Researcher: The target is the ferredoxin subunit of a non-heme iron oxygenase from Variovorax, possibly one domain of it.
Target sequence: MTVRLCQWSDVLEGIPLRVVGPRSRQLAVFRVGEEVYVTEAACTHGRAWLTEGGQQGHHVHCPLHGGVFDVRTGASVSPPCTVALRTYRARVEAGFVNLAAEPTETR
Starting binder, a nanobody numbered straight along its chain: QVQLVESGGGLAKPGGSLRLSCVATGTIFNIWIMGWYRQAPGKDRELVAEIIGESFTQYADSVKGRFTISRDDAKNAVYLQMSDLKSEDTAVYYCNIDMPDPGSPYGEGIDYWGQGTRVTVSS

Backbone model:
């Protein structure tokens, strides 16, 4: 099952795009060359949208406290951020960024 | 294996208050997201409130200013303080948590859901 998030042409290198995903969650879409990555848009350390910070390659910066995350894995790259971002499996199909259905244990 | 146990639902009058609690037990990792959803008869399940990481909260527009979500990571618990209840708040309320999937090299998560607690608001 796929969920369409946005047009690929709307995702610019180095400029993350905030979109609405399943269950009204705010997601961030990142472009690195022809690669697409999707994470939660909310910073795990403070009340900020990661799409309002900077992106350099695979790294996104939280605009509040300077935390850095790797968009490929969600991993925190630098302290003080210790909680990784949730990531989502995504790919570009037919000019759109599509998200795979989320796994769930109880459903 | 993770189990969520909701409590605190029940019958309330319009303008009243209830406090929902949800405790996660089992094999618990760092919980990314804790939240509350609700489903009224004949409607889809909708987000009520969620807390992402330490302090990033989101609320449905219909509950802003009336409901407050909080989390207690030491107890693996999430709470929903409901105030100024309205008949439109009548629903089954479900606890949700989102944790890292240990089998995912890319930071993907697994959602867990409670069985729900009924809230009825009637005069």
Every structure and binding effect discussed here is computed; nothing has been measured. The first step is G109I, in the third CDR loop. What does a branched, greasy side chain do in place of no side chain at all?

Modeller: It ranks worse than the start. The prediction doesn't settle on one placement for the nanobody, with glycine or with isoleucine, so there are no reliable contacts to compare. A plausible reason is that glycine lets the loop bend in ways a bulky residue resists. The start remains the running best.

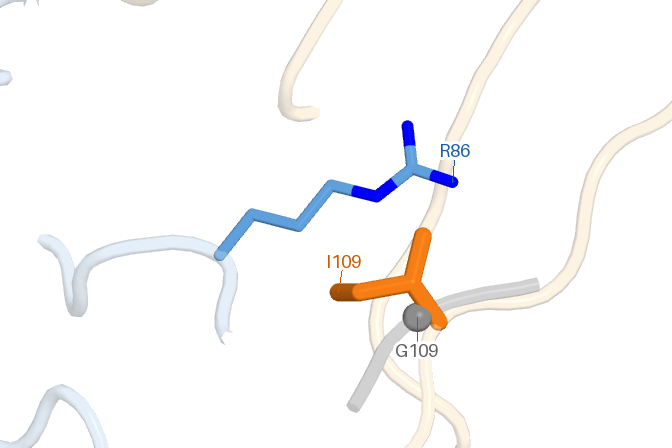
G109I in the binder, with the old side chain gray, the new one orange and the target's Arg86 blue. In every panel, a dashed line is a polar contact in that particular model; the description keeps to bonds found in a majority of the models.

Researcher: The next step joins two mutations, S55N + E108L. Ser55 is in the second CDR loop and becomes a larger polar residue; Glu108 is in the third and swaps its negative charge for a greasy side chain. How does the pair fare?

Modeller: Predicted binding is reduced. The binder's position is again unsettled before and after, so neither residue can be tied to a partner. The target carries many arginines, and giving up an acid at 108 may cost some attraction to them. With S55N changed at the same time, that remains a guess, and the start stays in place.

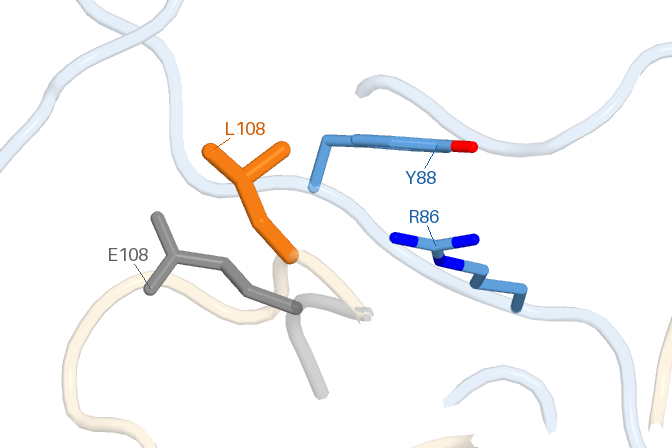
E108L in the binder, with the old binder laid onto the new pose, near the target's Arg86 and Tyr88.

Researcher: Back to position 109, this time with G109L alone. Leucine is about as greasy as isoleucine but branches further from the backbone. Does that matter?

Modeller: This one is expected to hurt binding too. There is still no dependable pose to read contacts from. Since the two side chains differ in shape but share bulk, the simplest inference is that position 109 favors glycine's small size and flexibility. The running best is unchanged.

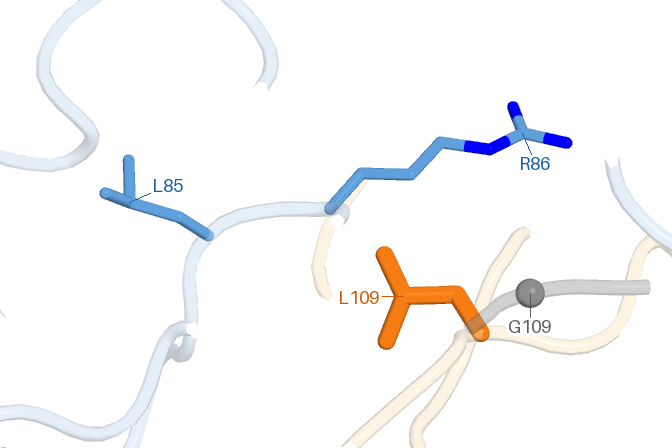
G109L in the binder, near the target's Leu85 and Arg86.

Researcher: Now F56I + Y112K. Phe56, in the second CDR loop, trades its aromatic ring for a smaller greasy side chain, and Tyr112, in the third, trades its ring for a positive charge. What is the outcome?

Modeller: The pair is expected to be a weaker binder than the start, which is kept. Two aromatic rings are lost, and with them broad surfaces that could lie against the target. The placement is too uncertain to show what either ring was touching, and the step can't say which loss matters more.

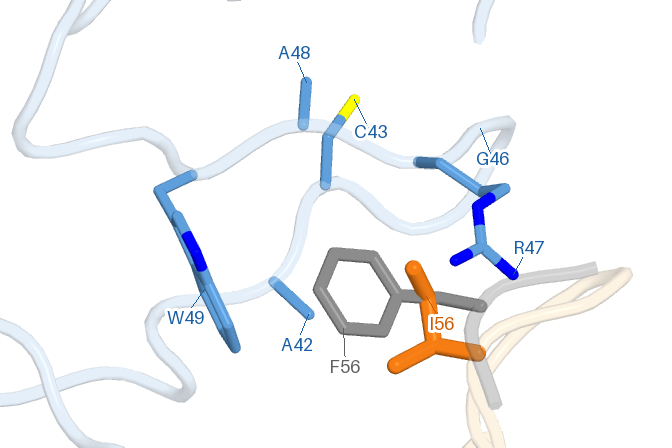
F56I in the binder, near the target's Ala42, Cys43, Gly46, Arg47, Ala48 and Trp49.

Researcher: G107Q + D111N, both in the third CDR loop. Glycine gains a long polar side chain, and an aspartate keeps its shape but loses its charge. Which way does it go?

Modeller: It ranks worse. No firm contacts exist on either side of the comparison. Loss of the negative charge at 111 could matter against an arginine-rich surface, and so could the added bulk at 107; the two aren't separated. Neither mutation is carried forward.

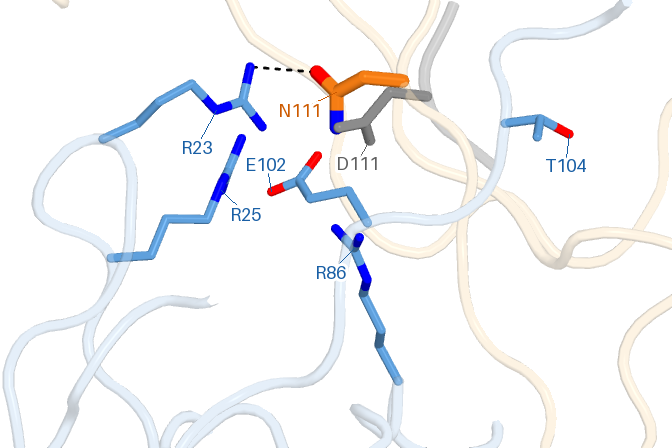
D111N in the binder, near the target's Arg23, Arg25, Arg86, Glu102 and Thr104.

Researcher: The next step is W32V + D111R. Trp32, in the first CDR loop, shrinks to valine, while Asp111 goes from negative to positive. What happens?

Modeller: Predicted binding is diminished relative to the start. A positive charge at 111 would be expected to repel nearby target arginines, which is one reasonable explanation, but the smaller residue at 32 changed too. With the pose unresolved, the contacts can't decide between them. The start is still the running best.

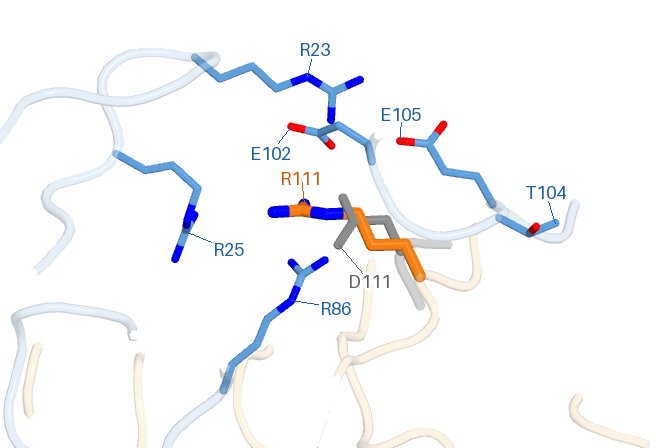
D111R in the binder, near the target's Arg23, Arg25, Arg86, Glu102, Thr104 and Glu105.

Researcher: Position 32 again, now in W32E + I52H. The tryptophan becomes an acid, and Ile52, in the second CDR loop, becomes a polar ring. Does this suit the target?

Modeller: It is expected to hurt. Both mutations replace greasy side chains with polar ones, so lost burial is a possible cause. The model offers no trustworthy contacts for the old residues or the new, and the effects can't be split. Nothing is carried forward.

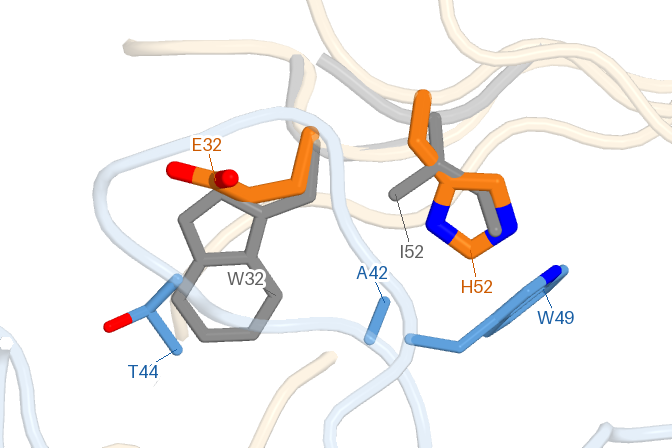
W32E + I52H in the binder, with the old binder laid onto the new pose, near the target's Ala42, Thr44 and Trp49.

Researcher: G107N + Y112H revisits two positions in the third CDR loop. Glycine takes on a modest polar side chain, and tyrosine becomes a smaller ring. How does that compare with the start?

Modeller: Predicted binding is essentially unchanged. Either both mutations are tolerated or one offsets the other; without a settled pose, the contacts don't tell. Since there is no gain, the start remains the reference.

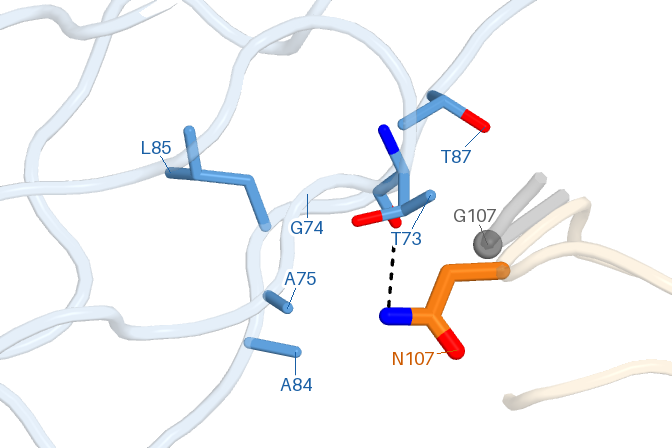
G107N in the binder, near the target's Thr73, Gly74, Ala75, Ala84, Leu85 and Thr87.

Researcher: A single mutation now, W32R. The big flat tryptophan gives way to a long, flexible, positively charged side chain, on a target that already has many arginines. What does the model make of it?

Modeller: It ranks far better and becomes the running best. The nanobody now has a clear predicted placement. The side chain of Arg32 lies against the target's Val83, Leu85 and Arg86 and hydrogen-bonds to the backbone of Leu85. One feature counts against it: its charge sits close to the like charge of Arg86. The likely reason for the gain is that arginine is long enough to pack and polar enough to hydrogen-bond, though Trp32's own contacts were never resolved. W32R is carried forward.

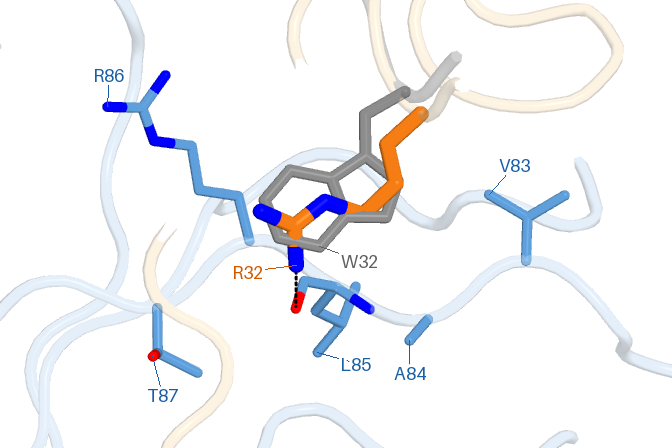
W32R in the binder, near the target's Val83, Ala84, Leu85, Arg86 and Thr87.

Researcher: With Arg32 in place, the next step is F56L + G107S. Phenylalanine loses its ring but stays greasy, and glycine gains a very small polar side chain. Is the interface indifferent to changes this modest?

Modeller: No: predicted binding is much reduced, and the settled placement disappears. In the running best, Phe56 packs against the target's Ala42, Arg47, Ala48 and Trp49. Gly107 uses its backbone to hydrogen-bond with Thr87, including a bond to that residue's own backbone. Leucine offers less surface than an aromatic ring, which may weaken the first patch. Serine still has a backbone, so the loss of the second set isn't self-explanatory. The blame can't be assigned to either mutation, and both are dropped.

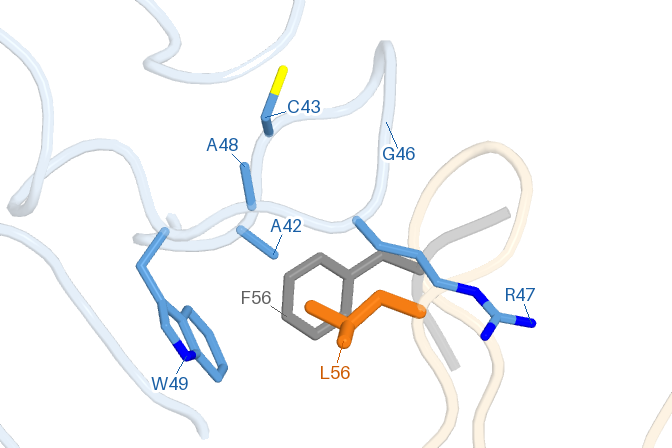
F56L in the binder, near the target's Ala42, Cys43, Gly46, Arg47, Ala48 and Trp49.

Researcher: R32L tests position 32 on its own. Leucine keeps some greasy bulk but has no charge and can't hydrogen-bond through its side chain. What is left?

Modeller: Much less: this is expected to be a far weaker binder. Leu32 packs only on the target's Arg86. Contact with Val83 and Leu85 goes, as does the hydrogen bond to the Leu85 backbone. The binder's Asp98 picks up a salt bridge with the target's Arg25, but that doesn't make up the difference. Because nothing else changed, the loss belongs to this mutation, probably through arginine's reach and polarity. Arg32 stays.

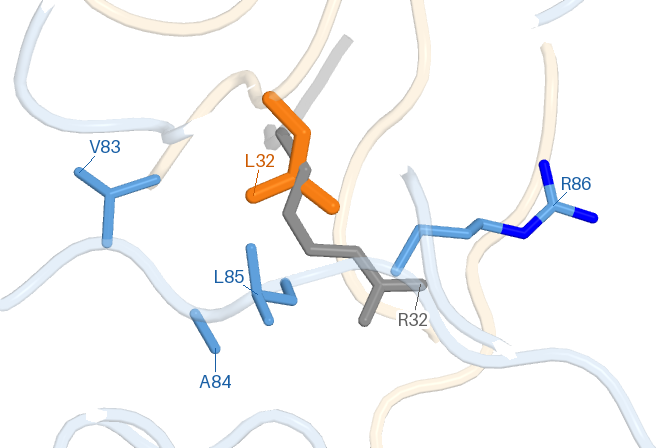
R32L in the binder, near the target's Val83, Ala84, Leu85 and Arg86.

Researcher: P105A + Y106R comes next, in the third CDR loop. A rigid proline becomes a small alanine, and a tyrosine becomes another positively charged arginine. How do they fare beside the target's own arginines?

Modeller: The pair ranks better and is the new running best. Residue 105 makes only slight contact with the target's Thr73, before and after. At 106 the backbone hydrogen bond to Thr87 is kept, while the new side chain packs along Arg89 despite the like charges. That extra packing may outweigh the repulsion. The visible change is at 106, but P105A could also contribute through the loop's shape, so the credit is shared. Both mutations are carried forward with W32R.

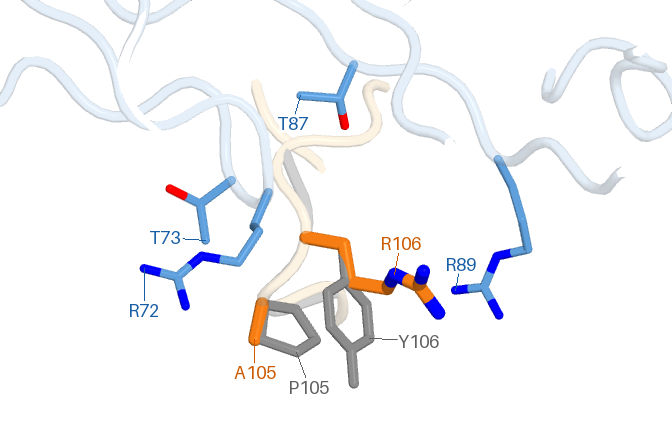
P105A + Y106R in the binder, near the target's Arg72, Thr73, Thr87 and Arg89.

Researcher: Now E50I + D98E. Glu50, by the second CDR loop, salt-bridges the target's Arg25 and would become greasy. Asp98, in the third, packs on Arg86 and salt-bridges it, and would gain length while keeping its charge. Does the trade pay?

Modeller: It is predicted to boost binding, and both mutations join the running best. Ile50 gives up the salt bridge and merely grazes Arg25. Glu98 holds on to both its packing and its salt bridge with Arg86. Elsewhere, the binder's Leu47 now packs on the target's Ser24, and Arg32 is no longer listed as crowding the like charge of Arg86. Easing that repulsion may help, but the contacts don't fully explain why losing a salt bridge comes out ahead, nor which mutation is responsible.

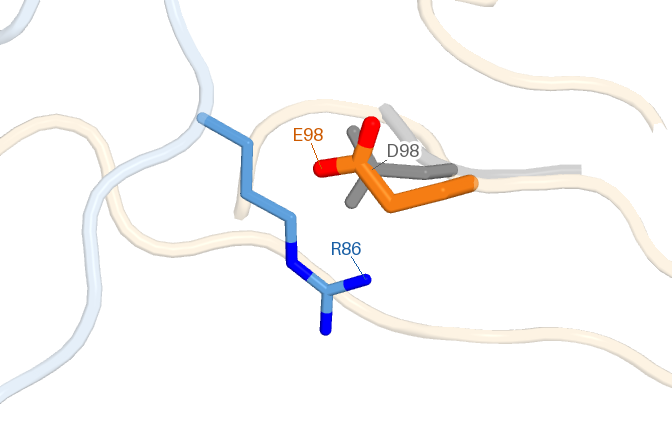
D98E in the binder, near the target's Arg86.

Researcher: N30G + M99A removes two side chains, one in the first CDR loop and one in the third. Neither has a lasting contact with the target. Does the prediction notice?

Modeller: Barely, if at all: the pair ranks about level with the running best. Glycine and alanine make no lasting contact either, which fits the flat result. The running best is kept as it was, with Asn30 and Met99.

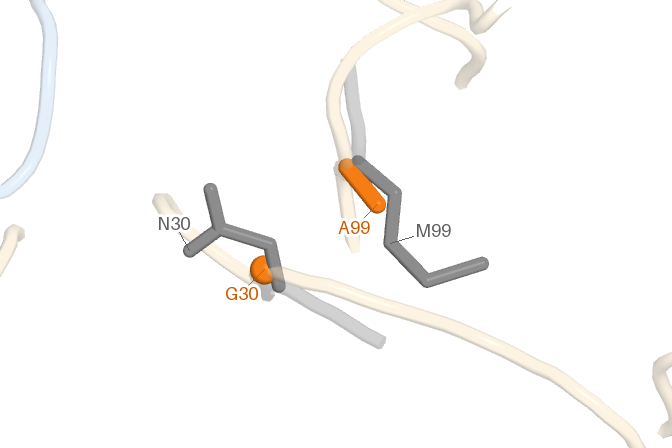
N30G + M99A in the binder, with no target residue close enough to be drawn.

Researcher: M99A returns, this time beside F29S, which turns a greasy ring in the first CDR loop into a small polar residue. Phe29 also lacks a steady partner on the target. What changes?

Modeller: Predicted binding is unchanged. Neither position touches the target consistently in either version, so there is little at the interface to gain or lose. Phe29 and Met99 both stay.

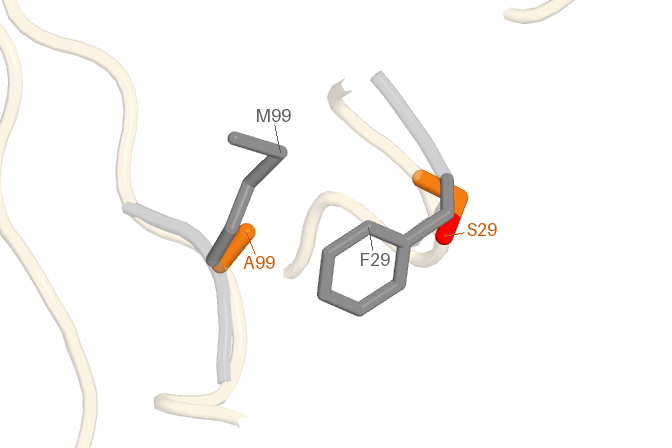
F29S + M99A in the binder, with no target residue close enough to be drawn.

Researcher: The next step is E54G + G107L. Glu54, in the second CDR loop, only brushes the target's Thr44 and His45. Gly107 holds Thr87 through its backbone, and leucine would add a greasy side chain there. What is the result?

Modeller: It ranks far worse, and neither mutation is kept. Gly54 loses the light contact. Leu107 does find new packing, on the target's Thr73 and Ala75, and keeps the backbone-to-backbone hydrogen bond with Thr87, but the additional backbone bond to Thr87 is gone. The bulk may shift the loop out of its preferred position. Since E54G came along, that can't be pinned down.

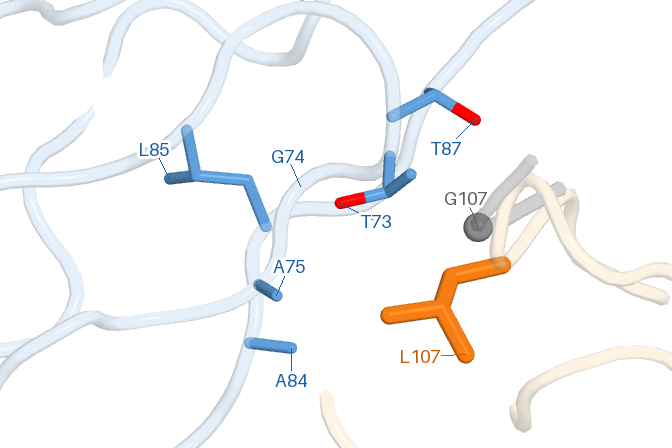
G107L in the binder, near the target's Thr73, Gly74, Ala75, Ala84, Leu85 and Thr87.

Researcher: Which design stands as the overall best, and what does it carry?

Modeller: The one with W32R + E50I + D98E + P105A + Y106R, which is predicted to bind far better than the start.
Final binder sequence: QVQLVESGGGLAKPGGSLRLSCVATGTIFNIRIMGWYRQAPGKDRELVAIIIGESFTQYADSVKGRFTISRDDAKNAVYLQMSDLKSEDTAVYYCNIEMPDPGSARGEGIDYWGQGTRVTVSS

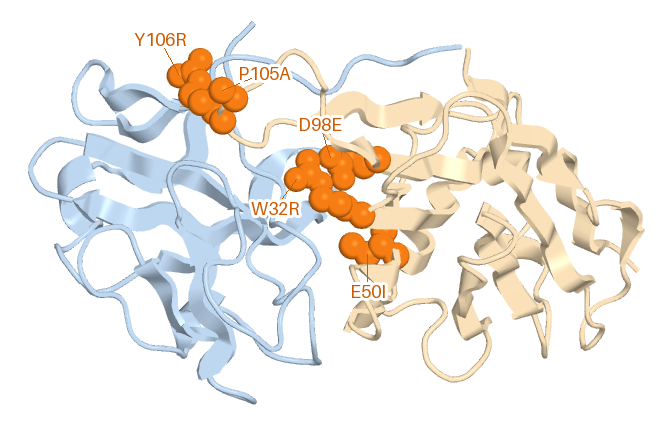
The whole final complex, with the target pale blue, the binder pale orange and the side chains that differ from the start as orange spheres.

Researcher: What, then, does this target want from a binder?

Modeller: The predictions favor three things: acids for its arginines, a ring for its greasy patch, and a slim loop beside Thr87.

Position 32 has the clearest lesson. Arginine packs on Val83 and Arg86 and hydrogen-bonds to the Leu85 backbone; leucine alone is much worse. Valine and glutamate also did poorly, though each was paired with another mutation.

Acids suit the third CDR loop. Glu98 and Asp111 salt-bridge Arg86, and Glu108 salt-bridges Arg89. Steps that removed the acid at 108 or 111 ranked worse, always with a partner mutation. Yet positive charge isn't barred everywhere: Arg106 packs on Arg89, and Arg32 is the strongest single gain. What matters is whether the side chain also finds packing or a hydrogen bond.

At 56, keep the aromatic ring, which fills the patch formed by Ala42, Arg47, Ala48 and Trp49. Isoleucine and leucine both came in losing pairs, so the evidence is suggestive. Ile52 adds greasy contact with Ala42, and Ile33 packs on Arg25, Glu40 and Arg86. Polar side chains fit at 57 and 58, where Thr57 hydrogen-bonds to Arg47 and Gln58 to the Ser24 backbone.

Glycine is the safer choice at 107 and 109. Isoleucine and leucine at 109 each hurt alone. At 107, glutamine, serine and leucine all appeared in losing pairs, while asparagine appeared in a neutral one.

Avoid spending effort on 29, 30 and 99, which don't touch the target steadily and whose mutations changed nothing. And don't treat every salt bridge as essential: the one from Glu50 to Arg25 was given up in a step that still ranked better.